Mutating an antibody Fv against a bacterial lactoylglutathione lyase

Target, lactoylglutathione lyase: MIDHVSIKVSDLEESRKFYEKAFESLDYKIDFGELGVFWAFDVKKGLFEIIQANKDEEVMPIHVAFRVNSKRLVDSFYRSAIEAGGKDNGKPEPCPEYTKTYYAGFVFDPDGHNIEVMMD

Starting antibody Fv: VH: DVQLQESGPGLVKPSQSLSLTCSVTGYSVSSRRVINWIRQFPGNKLEWMGYITYKGETSYNPSLKNRVSITRDTSKNQFFLKLNSVTAEDTARYYCTRFDSTTLYWGQGTLVTVSA VL: DIVMTQSQKFMSTSVGDRVSITCKASQNVKSSLAWYQQKPGQSPKLLIYSADERQTGVPDRFTGSGSGTDFTLTINNMKSEDLADYFCQQVRESPSTFGAGTKLELK

Structure prediction before any mutation:
């Protein structure tokens, strides 16, 4: 089980606003952090941390998928993330190439991190 | 609510070390937080000194020239500041702070006077 | 280090006034700015972070504005309990740094 995951972001406050809005329907909230350094979101079974990249550091996009227990939560996440200024990377739909019941939506965050919310 | 309480000697002699404790108490208290140390000089100037994360990672203000160390005892919810080789310029009120959800909590601060 | 300048050390005001306190950064700090209130004998209290976001429990008469290098804390309908020292802090670049403060006083 993953205890926590940390990703680098180019503008901490821009990303905080994105994730607070995108995660609202999932009830993933900031648990703690440090002004100007990082924010840790409680994602129910661990922490999702966004960390301010150094001045000269290039942010390398990564992929993270969050498991939820309903299609409604997948749809709500996708909608909120787009409203927060995320870029579409796959509208919520079945992904039968994975499993019969796999259902997922994909959004790019401000740094191009590929954020997925899924259920199966 | 979370409460922070700083404690330690109020008077320290020049060239000695100042050692302070931040004790964290309150409803649903967890050691999985970040503790900052901030000091306020006579005349109200504020200076960030450093922090320690729940993973034990530290960051310090370079102006303290490696004189500072921050440590913790998570079993007691206590956090420690040590500042070596003090001078009168280190006379200040020392605070610990903790960000919890949407609120930044401050202790009352403890006054440390550096005098012969 | 980034120098934070609060050009007015003191400001005289009256209950009910609209008060604006300014803060200037020596470098672009984007929106990574916080405002603190400190009443006599008390610890500082965070009011605003991210330049314009109120911490939970802060009255809506306190508003923050600005970005880059020029920032303003505005108190609408000033109340007697708002008489305090006010500090800005940049958190864009380590070490984070504070302004010297602005003290609100009654006329």
């Amino acid at each position: 089980m993953i205890d926590h995951v940390s990703i680098k972001v180019s503008d901490l406050e821009e990303s905080r606003k994105f994730y607070e809005k995108a995660f609202e329907s999932l009830d993933y909230k900031i648990d703690f952090g440090e002004l100007g350094v990082f924010w840790a979101f409680d994602v129910k079974k661990g922490l999702f941390e966004i960390i301010q990249a150094n001045k000269d550091e290039e942010v390398m996009p990564i992929h993270v998928a969050f498991r939820v227990n309903s299609k409604r939560l997948v749809d709500s996440f996708y909608r909120s993330a787009i409203e927060a200024g995320g870029k579409d990377n796959g509208k919520p739909e079945p992904c039968p190439e994975y499993t019969k019941t796999y259902y997922a939506g994909f959004v790019f965050d401000p740094d191009g991190h590929n954020i997925e919310v899924m259920m199966d | 609510d979370v409460q922070l309480q700083e404690s330690g000697p109020g008077l320290v002699k020049p060239s000695q070390s100042l050692s302070l404790t931040c004790s964290v108490t309150g409803y649903s208290v967890s050691s999985r937080r970040v503790i900052n140390w901030i000091r306020q000089f006579p005349g109200n100037k504020l200076e960030w000194m450093g922090y320690i994360t729940y993973k034990g990672e530290t960051s310090y203000n370079p102006s303290l020239k490696n004189r500072v160390s921050i440590t913790r005892d998570t079993s007691k919810n206590q956090f420690f500041l040590k500042l070596n080789s003090v001078t009168a310029e280190d006379t200040a009120r020392y605070y610990c702070t903790r960000f919890d959800s949407t609120t930044l909590y401050w202790g009352q601060g403890t006054l440390v006077t550096v005098s012969a | 280090d980034i120098v934070m300048t609060q050009s007015q050390k003191f400001m005289s005001t009256s209950v009910g006034d609209r008060v604006s306190i300014t803060c200037k950064a020596s470098q672009n700090v984007k929106s990574s700015l916080a405002w603190y209130q400190q009443k006599p004998g008390q610890s500082p209290k965070l009011l605003i972070y991210s330049a314009d976001e109120r911490q939970t429990g802060v009255p809506d008469r306190f508003t923050g504005s600005g970005s880059g290098t020029d920032f303003t804390l505005t108190i609408n309908n000033m109340k007697s309990e708002d008489l305090a020292d006010y500090f800005c802090q940049q958190v864009r670049e380590s070490p984070s740094t504070f302004g010297a403060g602005t003290k609100l006083e009654l006329k």

The site spans the target's helix around Glu13, Arg16 and Lys17, strands carrying Asp31, Phe32, Glu34, Trp39 and Glu49, and loop residues including Asp3, Asp11 and Leu35. Antibody residues are marked VH or VL and numbered sequentially along each chain; unmarked residues belong to the target. All structures and binding outcomes here are computed predictions, not assay results. Each mutant is built from and compared with the current lead, initially the starting Fv.

1. Are VH p.Asn36Gly and VL p.Val91Thr predicted to help or hurt? They help, and this mutant becomes the current lead. In CDR-H1, VH Gly36 gives up asparagine's hydrogen bond to Glu34. In CDR-L3, VL Thr91 keeps valine's contact with Leu35 but leaves Gly36. Meanwhile VH Phe99 reaches Glu34 and VH Thr102 reaches Trp39, so a closer fit of CDR-H3 may outweigh the losses.

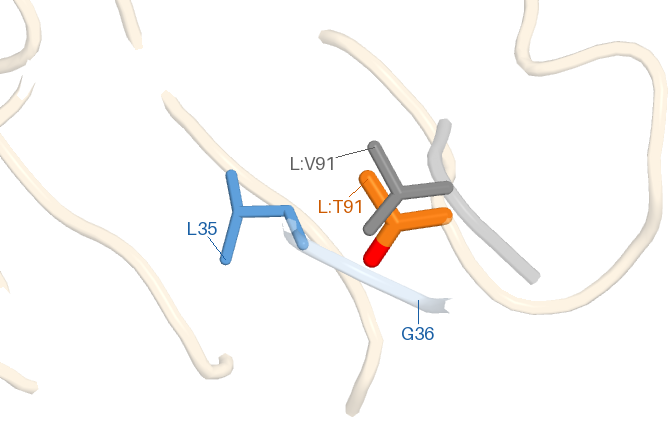
VL p.Val91Thr beside target Leu35 and Gly36, with the old side chain gray, the new one orange and target residues blue. Only one of the repeated predictions is pictured each time, with dashes for its possible hydrogen bonds; the discussion ignores those that don't recur across predictions.

2. Does predicted binding rise after VH p.Tyr54Val and VL p.Arg92Lys? No, it falls. VH Tyr54, in CDR-H2, lies against Phe32 and hydrogen-bonds to Glu49; the short valine does neither, and neighboring VH Lys55 loses its salt bridge to Glu49. VL Lys92 trades arginine's salt bridge with Asp11 for a hydrogen bond to the Ser10 backbone. Either mutation could be responsible.

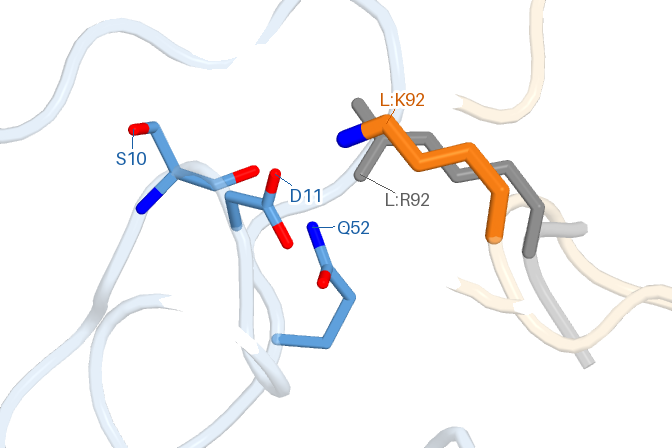
VL p.Arg92Lys with target Ser10, Asp11 and Gln52.

3. By the best estimate, do VH p.Phe99Leu and VL p.Glu53Asp strengthen, weaken or preserve binding? They roughly preserve it, and the current lead stays. VH Leu99 retains the ring's contacts with Gly33, Glu34 and Trp39, though not Leu35. In CDR-L2, the shorter VL Asp53 still pairs with Arg16 and no longer sits near the like-charged Glu20, while VL Asp52 takes over the bridge to Lys17. These shifts may simply balance.

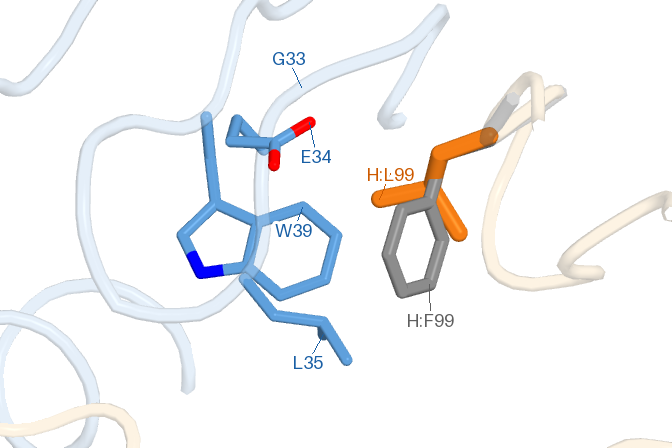
VH p.Phe99Leu with target Gly33, Glu34, Leu35 and Trp39.

4. True or false: with VH p.Val34Arg and VH p.Tyr51His, the Fv is predicted to bind less well than the current lead? True, far less well. VH Arg34 keeps valine's contacts with Glu34 and Phe38, adding a salt bridge to Glu34 and a hydrogen bond to the Gly33 backbone. VH His51 touches Val37 as tyrosine did. VH Thr102 loses Trp39, but the contacts hardly explain so large a drop.

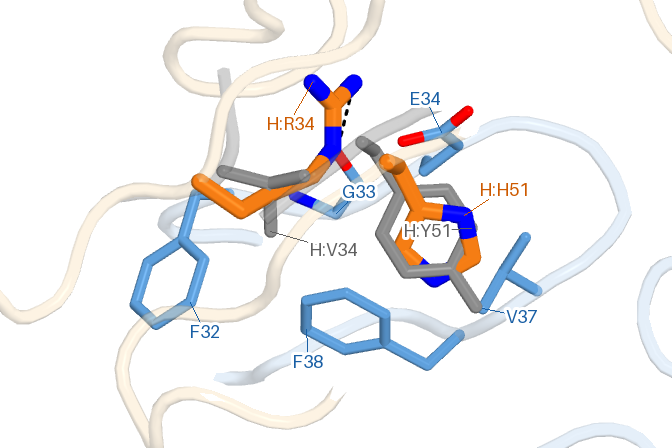
VH p.Val34Arg and VH p.Tyr51His with target Phe32, Gly33, Glu34, Val37 and Phe38.

5. Do VH p.Tyr54Phe and VL p.Glu53Lys help or hurt in the model? They hurt badly. VH Phe54 still meets Phe32 but has no hydroxyl for Glu49, and the VH Lys55 bridge goes too. The charge reversal at VL 53 exchanges salt bridges to Arg16 and Lys17 for one to Glu20, with VL Asp52 picking up Lys17. Both chains lose polar anchors, which probably contributes.

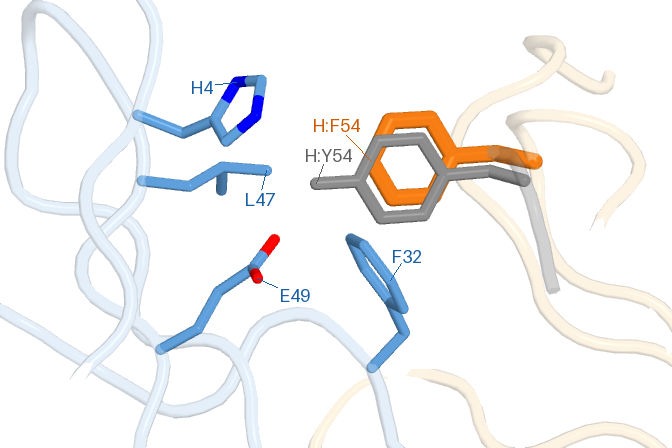
VH p.Tyr54Phe with target His4, Phe32, Leu47 and Glu49.

6. Does computed binding rise after VH p.Tyr54Leu and VL p.Ser50Pro? No, it drops. VH Leu54 finds no stable contact in place of tyrosine's hold on Phe32 and Glu49, and VH Lys55 again parts from Glu49. In CDR-L2, VL Pro50 rests against Glu13, Arg16 and Lys17 but cannot make serine's hydrogen bond to Lys17. The added nonpolar contact apparently fails to compensate.

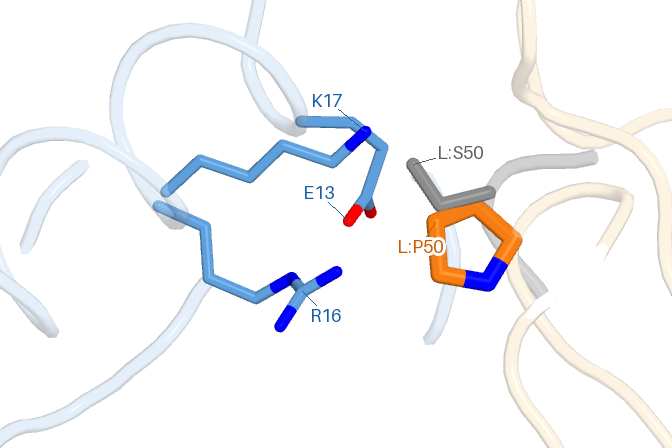
VL p.Ser50Pro with target Glu13, Arg16 and Lys17.

7. Would you expect VH p.Phe99Met and VL p.Ser32Phe to strengthen, weaken or preserve binding? They strengthen it, by this estimate, and both enter the current lead. VL Ser32, in CDR-L1, only grazed Glu13, whereas phenylalanine spreads across Asp11, Leu12, Glu13 and Gly36. VH Met99 keeps Leu35 and Trp39 while releasing Gly33 and Glu34, and framework VL Tyr49 gains Trp39. Filling unused space with a ring is a plausible benefit, though neither mutation is tested alone.

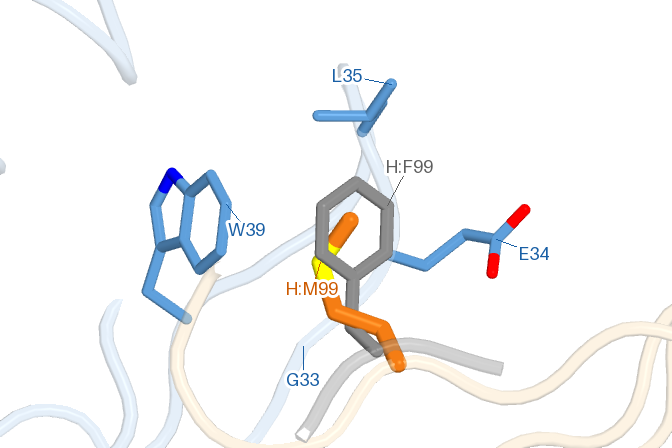
VH p.Phe99Met with target Gly33, Glu34, Leu35 and Trp39.

8. True or false: VH p.Arg32Asn with VL p.Phe32Lys lowers predicted binding? True, and sharply. VH Arg32, in CDR-H1, pairs with Asp3 and leans on Leu47; the shorter, neutral asparagine merely brushes Phe32. VL Lys32 gains a salt bridge to Asp11 but abandons the ring's broad footprint. The new charge pair seems a poor exchange for these losses.

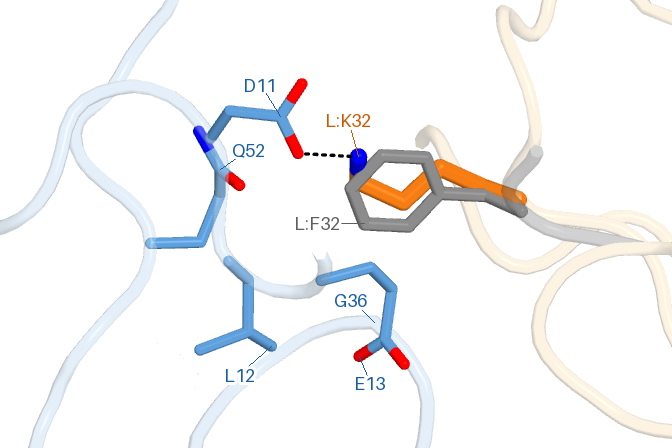
VL p.Phe32Lys with target Asp11, Leu12, Glu13, Gly36 and Gln52.

9. Are VL p.Ser50Phe and VL p.Thr91Val expected to help or hurt? They hurt. In the current lead, VL Ser50 hydrogen-bonds to Glu13 and Arg16; phenylalanine only rests on Glu13 and Lys17. Restoring VL Val91 keeps Leu35 and recovers Gly36. A hydroxyl may suit this charged helix face better than a ring, but the reversion could also contribute.

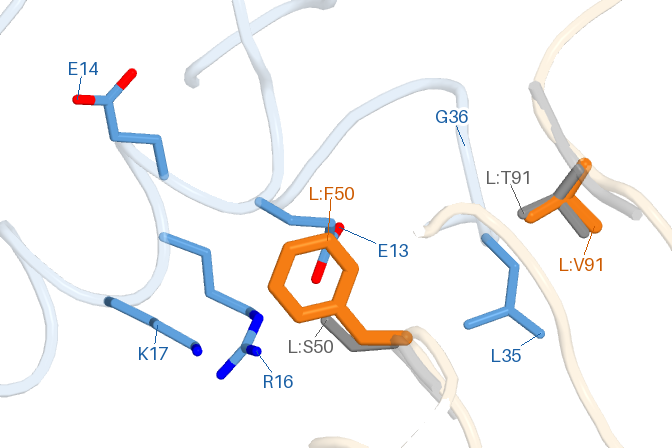
VL p.Ser50Phe and VL p.Thr91Val with target Glu13, Glu14, Arg16, Lys17, Leu35 and Gly36.

10. Does modelled binding rise after VL p.Ser50Thr and VL p.Thr91His? No, it falls steeply. VL Thr50 preserves serine's hydrogen bonds to Glu13 and Arg16. VL His91 keeps Leu35 and adds contact with Gly36, including a hydrogen bond to its backbone. However, VL Tyr49 loses Leu35 and Trp39, suggesting that the added bulk disturbs the surrounding fit.

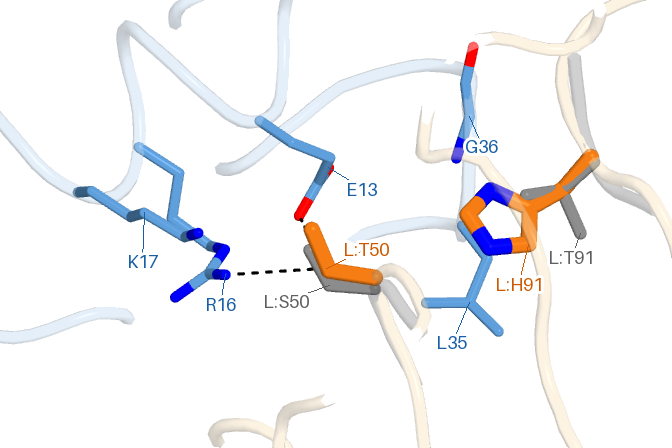
VL p.Ser50Thr and VL p.Thr91His with target Glu13, Arg16, Lys17, Leu35 and Gly36.

11. What is your estimate for VH p.Tyr54Phe with VL p.Thr91Gly: stronger, weaker or unchanged binding? Much weaker, by this prediction. VH Phe54 contacts Phe32 and Leu47 but forfeits the hydrogen bond to Glu49. VL Gly91 has no side chain to lay against Leu35 and only skims Gly36. Both mutants lacking just the VH 54 hydroxyl fare badly, which implicates it without isolating it.

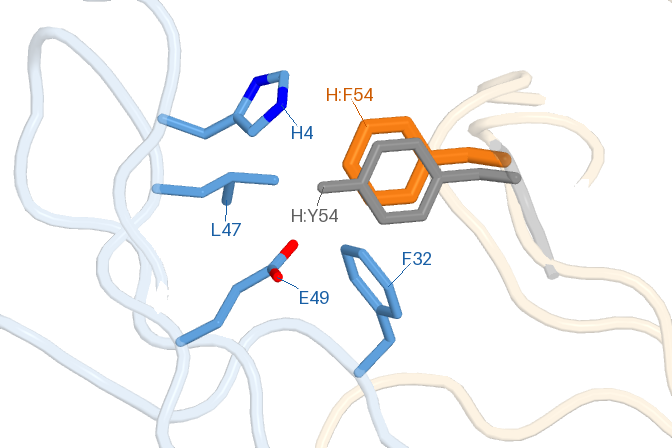
VH p.Tyr54Phe with target His4, Phe32, Leu47 and Glu49.

12. True or false: after VH p.Arg32Pro and VH p.Tyr51Trp, computed binding no longer matches the current lead? True, it is weaker. VH Pro32 loses Asp3 and Leu47, and adjacent VH Arg33 loses its salt bridge to Asp31. In CDR-H2, VH Trp51 covers Glu34 and Val37 just as tyrosine did. The lost charge pairs in CDR-H1 are the likelier explanation.

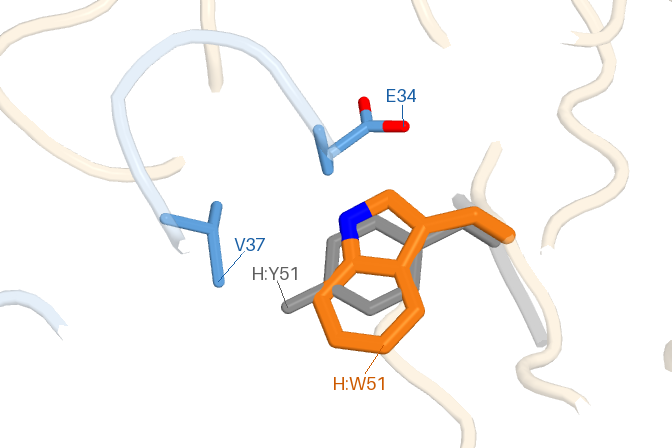
VH p.Tyr51Trp with target Glu34 and Val37.

13. Do VH p.Arg33Asn and VL p.Phe32Arg help or hurt predicted binding? They hurt. VH Asn33 stays against Phe32 but lacks arginine's charge for pairing with Asp31. VL Arg32 bridges to Asp11 and hydrogen-bonds to Gln52, yet gives up the ring's contact with Leu12, Glu13 and Gly36. As with lysine, polar bonds here may not replace surface coverage.

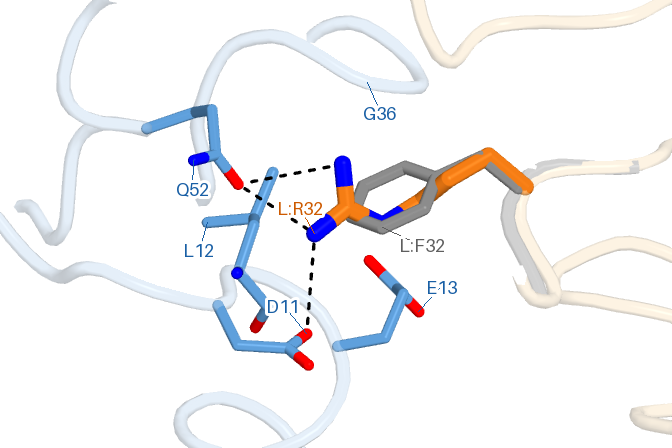
VL p.Phe32Arg with target Asp11, Leu12, Glu13, Gly36 and Gln52.

14. Is binding predicted to rise after VH p.Arg32Ser and VH p.Tyr51Asp? No, it falls a long way. VH Ser32 reaches neither Asp3 nor Leu47. VH Asp51 removes the ring from Glu34 and Val37 and puts a negative charge beside Glu34. Repulsion probably compounds the missing salt bridge.

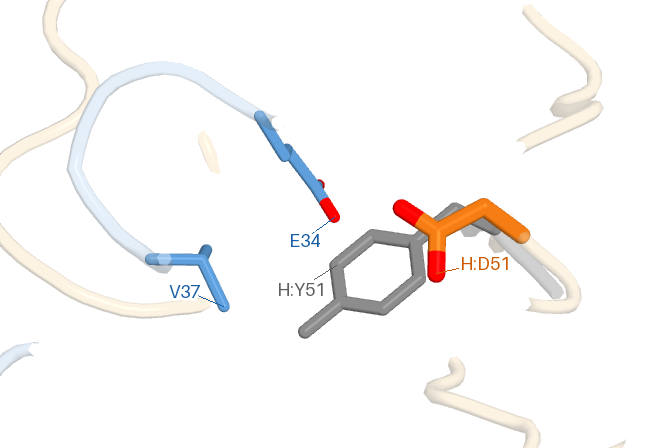
VH p.Tyr51Asp with target Glu34 and Val37.

15. Should VH p.Ser101Gly and VL p.Ser31Thr strengthen, weaken or preserve binding in the model? They strengthen it, and the current lead takes on both. In CDR-H3, VH Gly101 keeps serine's backbone-to-backbone hydrogen bond with Asp31, which needs no side chain. VL Thr31, like serine, only grazes Glu13. VH Met99 gains Gly33, but the contacts otherwise leave the improvement unexplained.

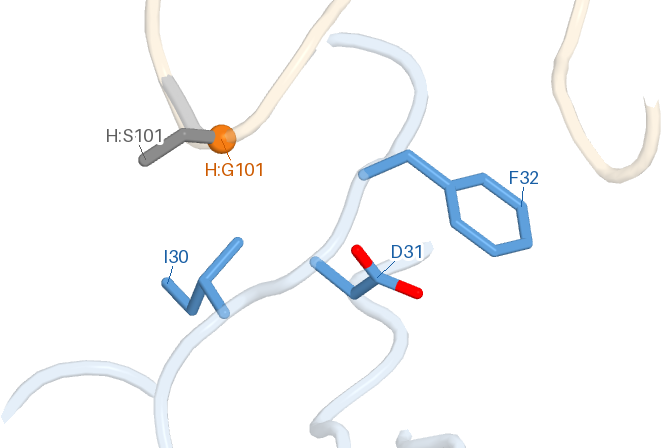
VH p.Ser101Gly with target Ile30, Asp31 and Phe32.

16. True or false: VH p.Tyr54Asn and VH p.Gly101Tyr leave predicted binding below that of the current lead? True, far below. VH Asn54 touches Phe32 but loses Glu49, so polarity without tyrosine's reach seems insufficient. VH Tyr101 keeps the backbone bond and adds contact with Asp31, yet VH Arg32 loses Asp3 and VH Met99 loses Gly33. The extra bulk may displace the heavy-chain loops.

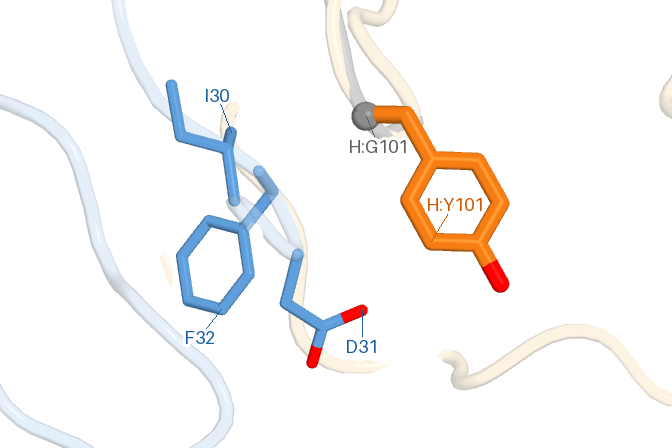
VH p.Gly101Tyr with target Ile30, Asp31 and Phe32.

17. Are VH p.Thr102Pro and VL p.Ser31-site p.Thr31Leu computed to help or hurt? They hurt greatly. VH Thr102 sits against Ile30 and Trp39, which proline scarcely reaches. VL Leu31 trades a faint touch on Glu13 for one on Lys17, while VH Val34 and VL Glu53 lose close contact with Glu34 and Arg16, respectively. Proline's rigid backbone may distort CDR-H3, though leucine could share the blame.

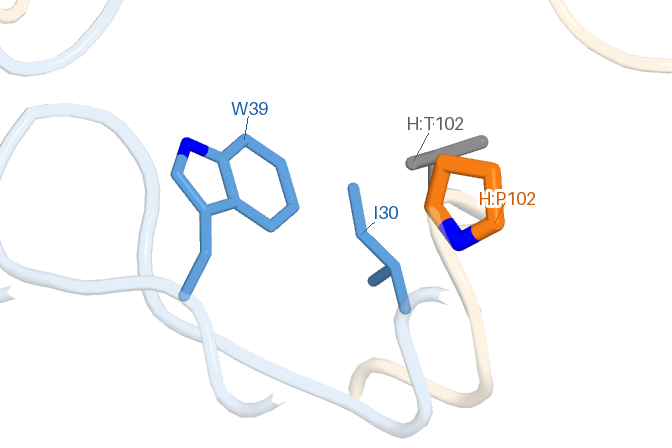
VH p.Thr102Pro with target Ile30 and Trp39.

The best design overall is mutant 15, with a confidently modelled interface and far better predicted binding than the starting Fv. It carries VH p.Asn36Gly, p.Phe99Met and p.Ser101Gly, and VL p.Ser31Thr, p.Ser32Phe and p.Val91Thr.

Its sequence is: VH: DVQLQESGPGLVKPSQSLSLTCSVTGYSVSSRRVIGWIRQFPGNKLEWMGYITYKGETSYNPSLKNRVSITRDTSKNQFFLKLNSVTAEDTARYYCTRMDGTTLYWGQGTLVTVSA VL: DIVMTQSQKFMSTSVGDRVSITCKASQNVKTFLAWYQQKPGQSPKLLIYSADERQTGVPDRFTGSGSGTDFTLTINNMKSEDLADYFCQQTRESPSTFGAGTKLELK

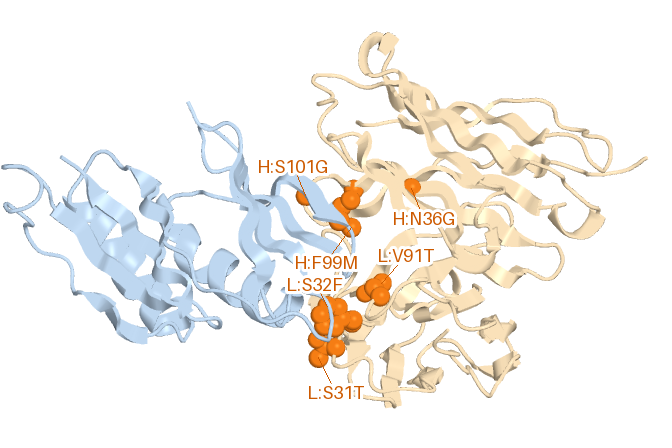
The final complex, with the target pale blue, the Fv pale orange and side chains that differ from the start as orange spheres.

Because the mutations come in pairs, preferences at single positions remain inferences. The predictions favor positive side chains facing the target's acids: VH Arg32 at Asp3, VH Arg33 at Asp31, VH Lys55 at Glu49 and VL Lys30 at Asp11. They favor tyrosine at VH 54, with a ring for Phe32 and a hydroxyl for Glu49, and an aromatic ring at VH 51 over Val37. Around Leu35 and Trp39, they favor close contact from VH Met99, VH Thr102, VL Tyr49 and VL Thr91, with small residues at VH 34, 36 and 101. The helix appears to suit a ring at VL 32, serine at VL 50 and an acid at VL 53 for Arg16.

The predictions argue against replacing VH Tyr54 or the CDR-H1 arginines, placing an acid near Glu34, or putting proline at VH 32, VH 102 or VL 50. They also discourage trading the VL 32 ring for a charge, or adding bulk at VH 34, VH 101 or VL 91, even when it brings new contacts.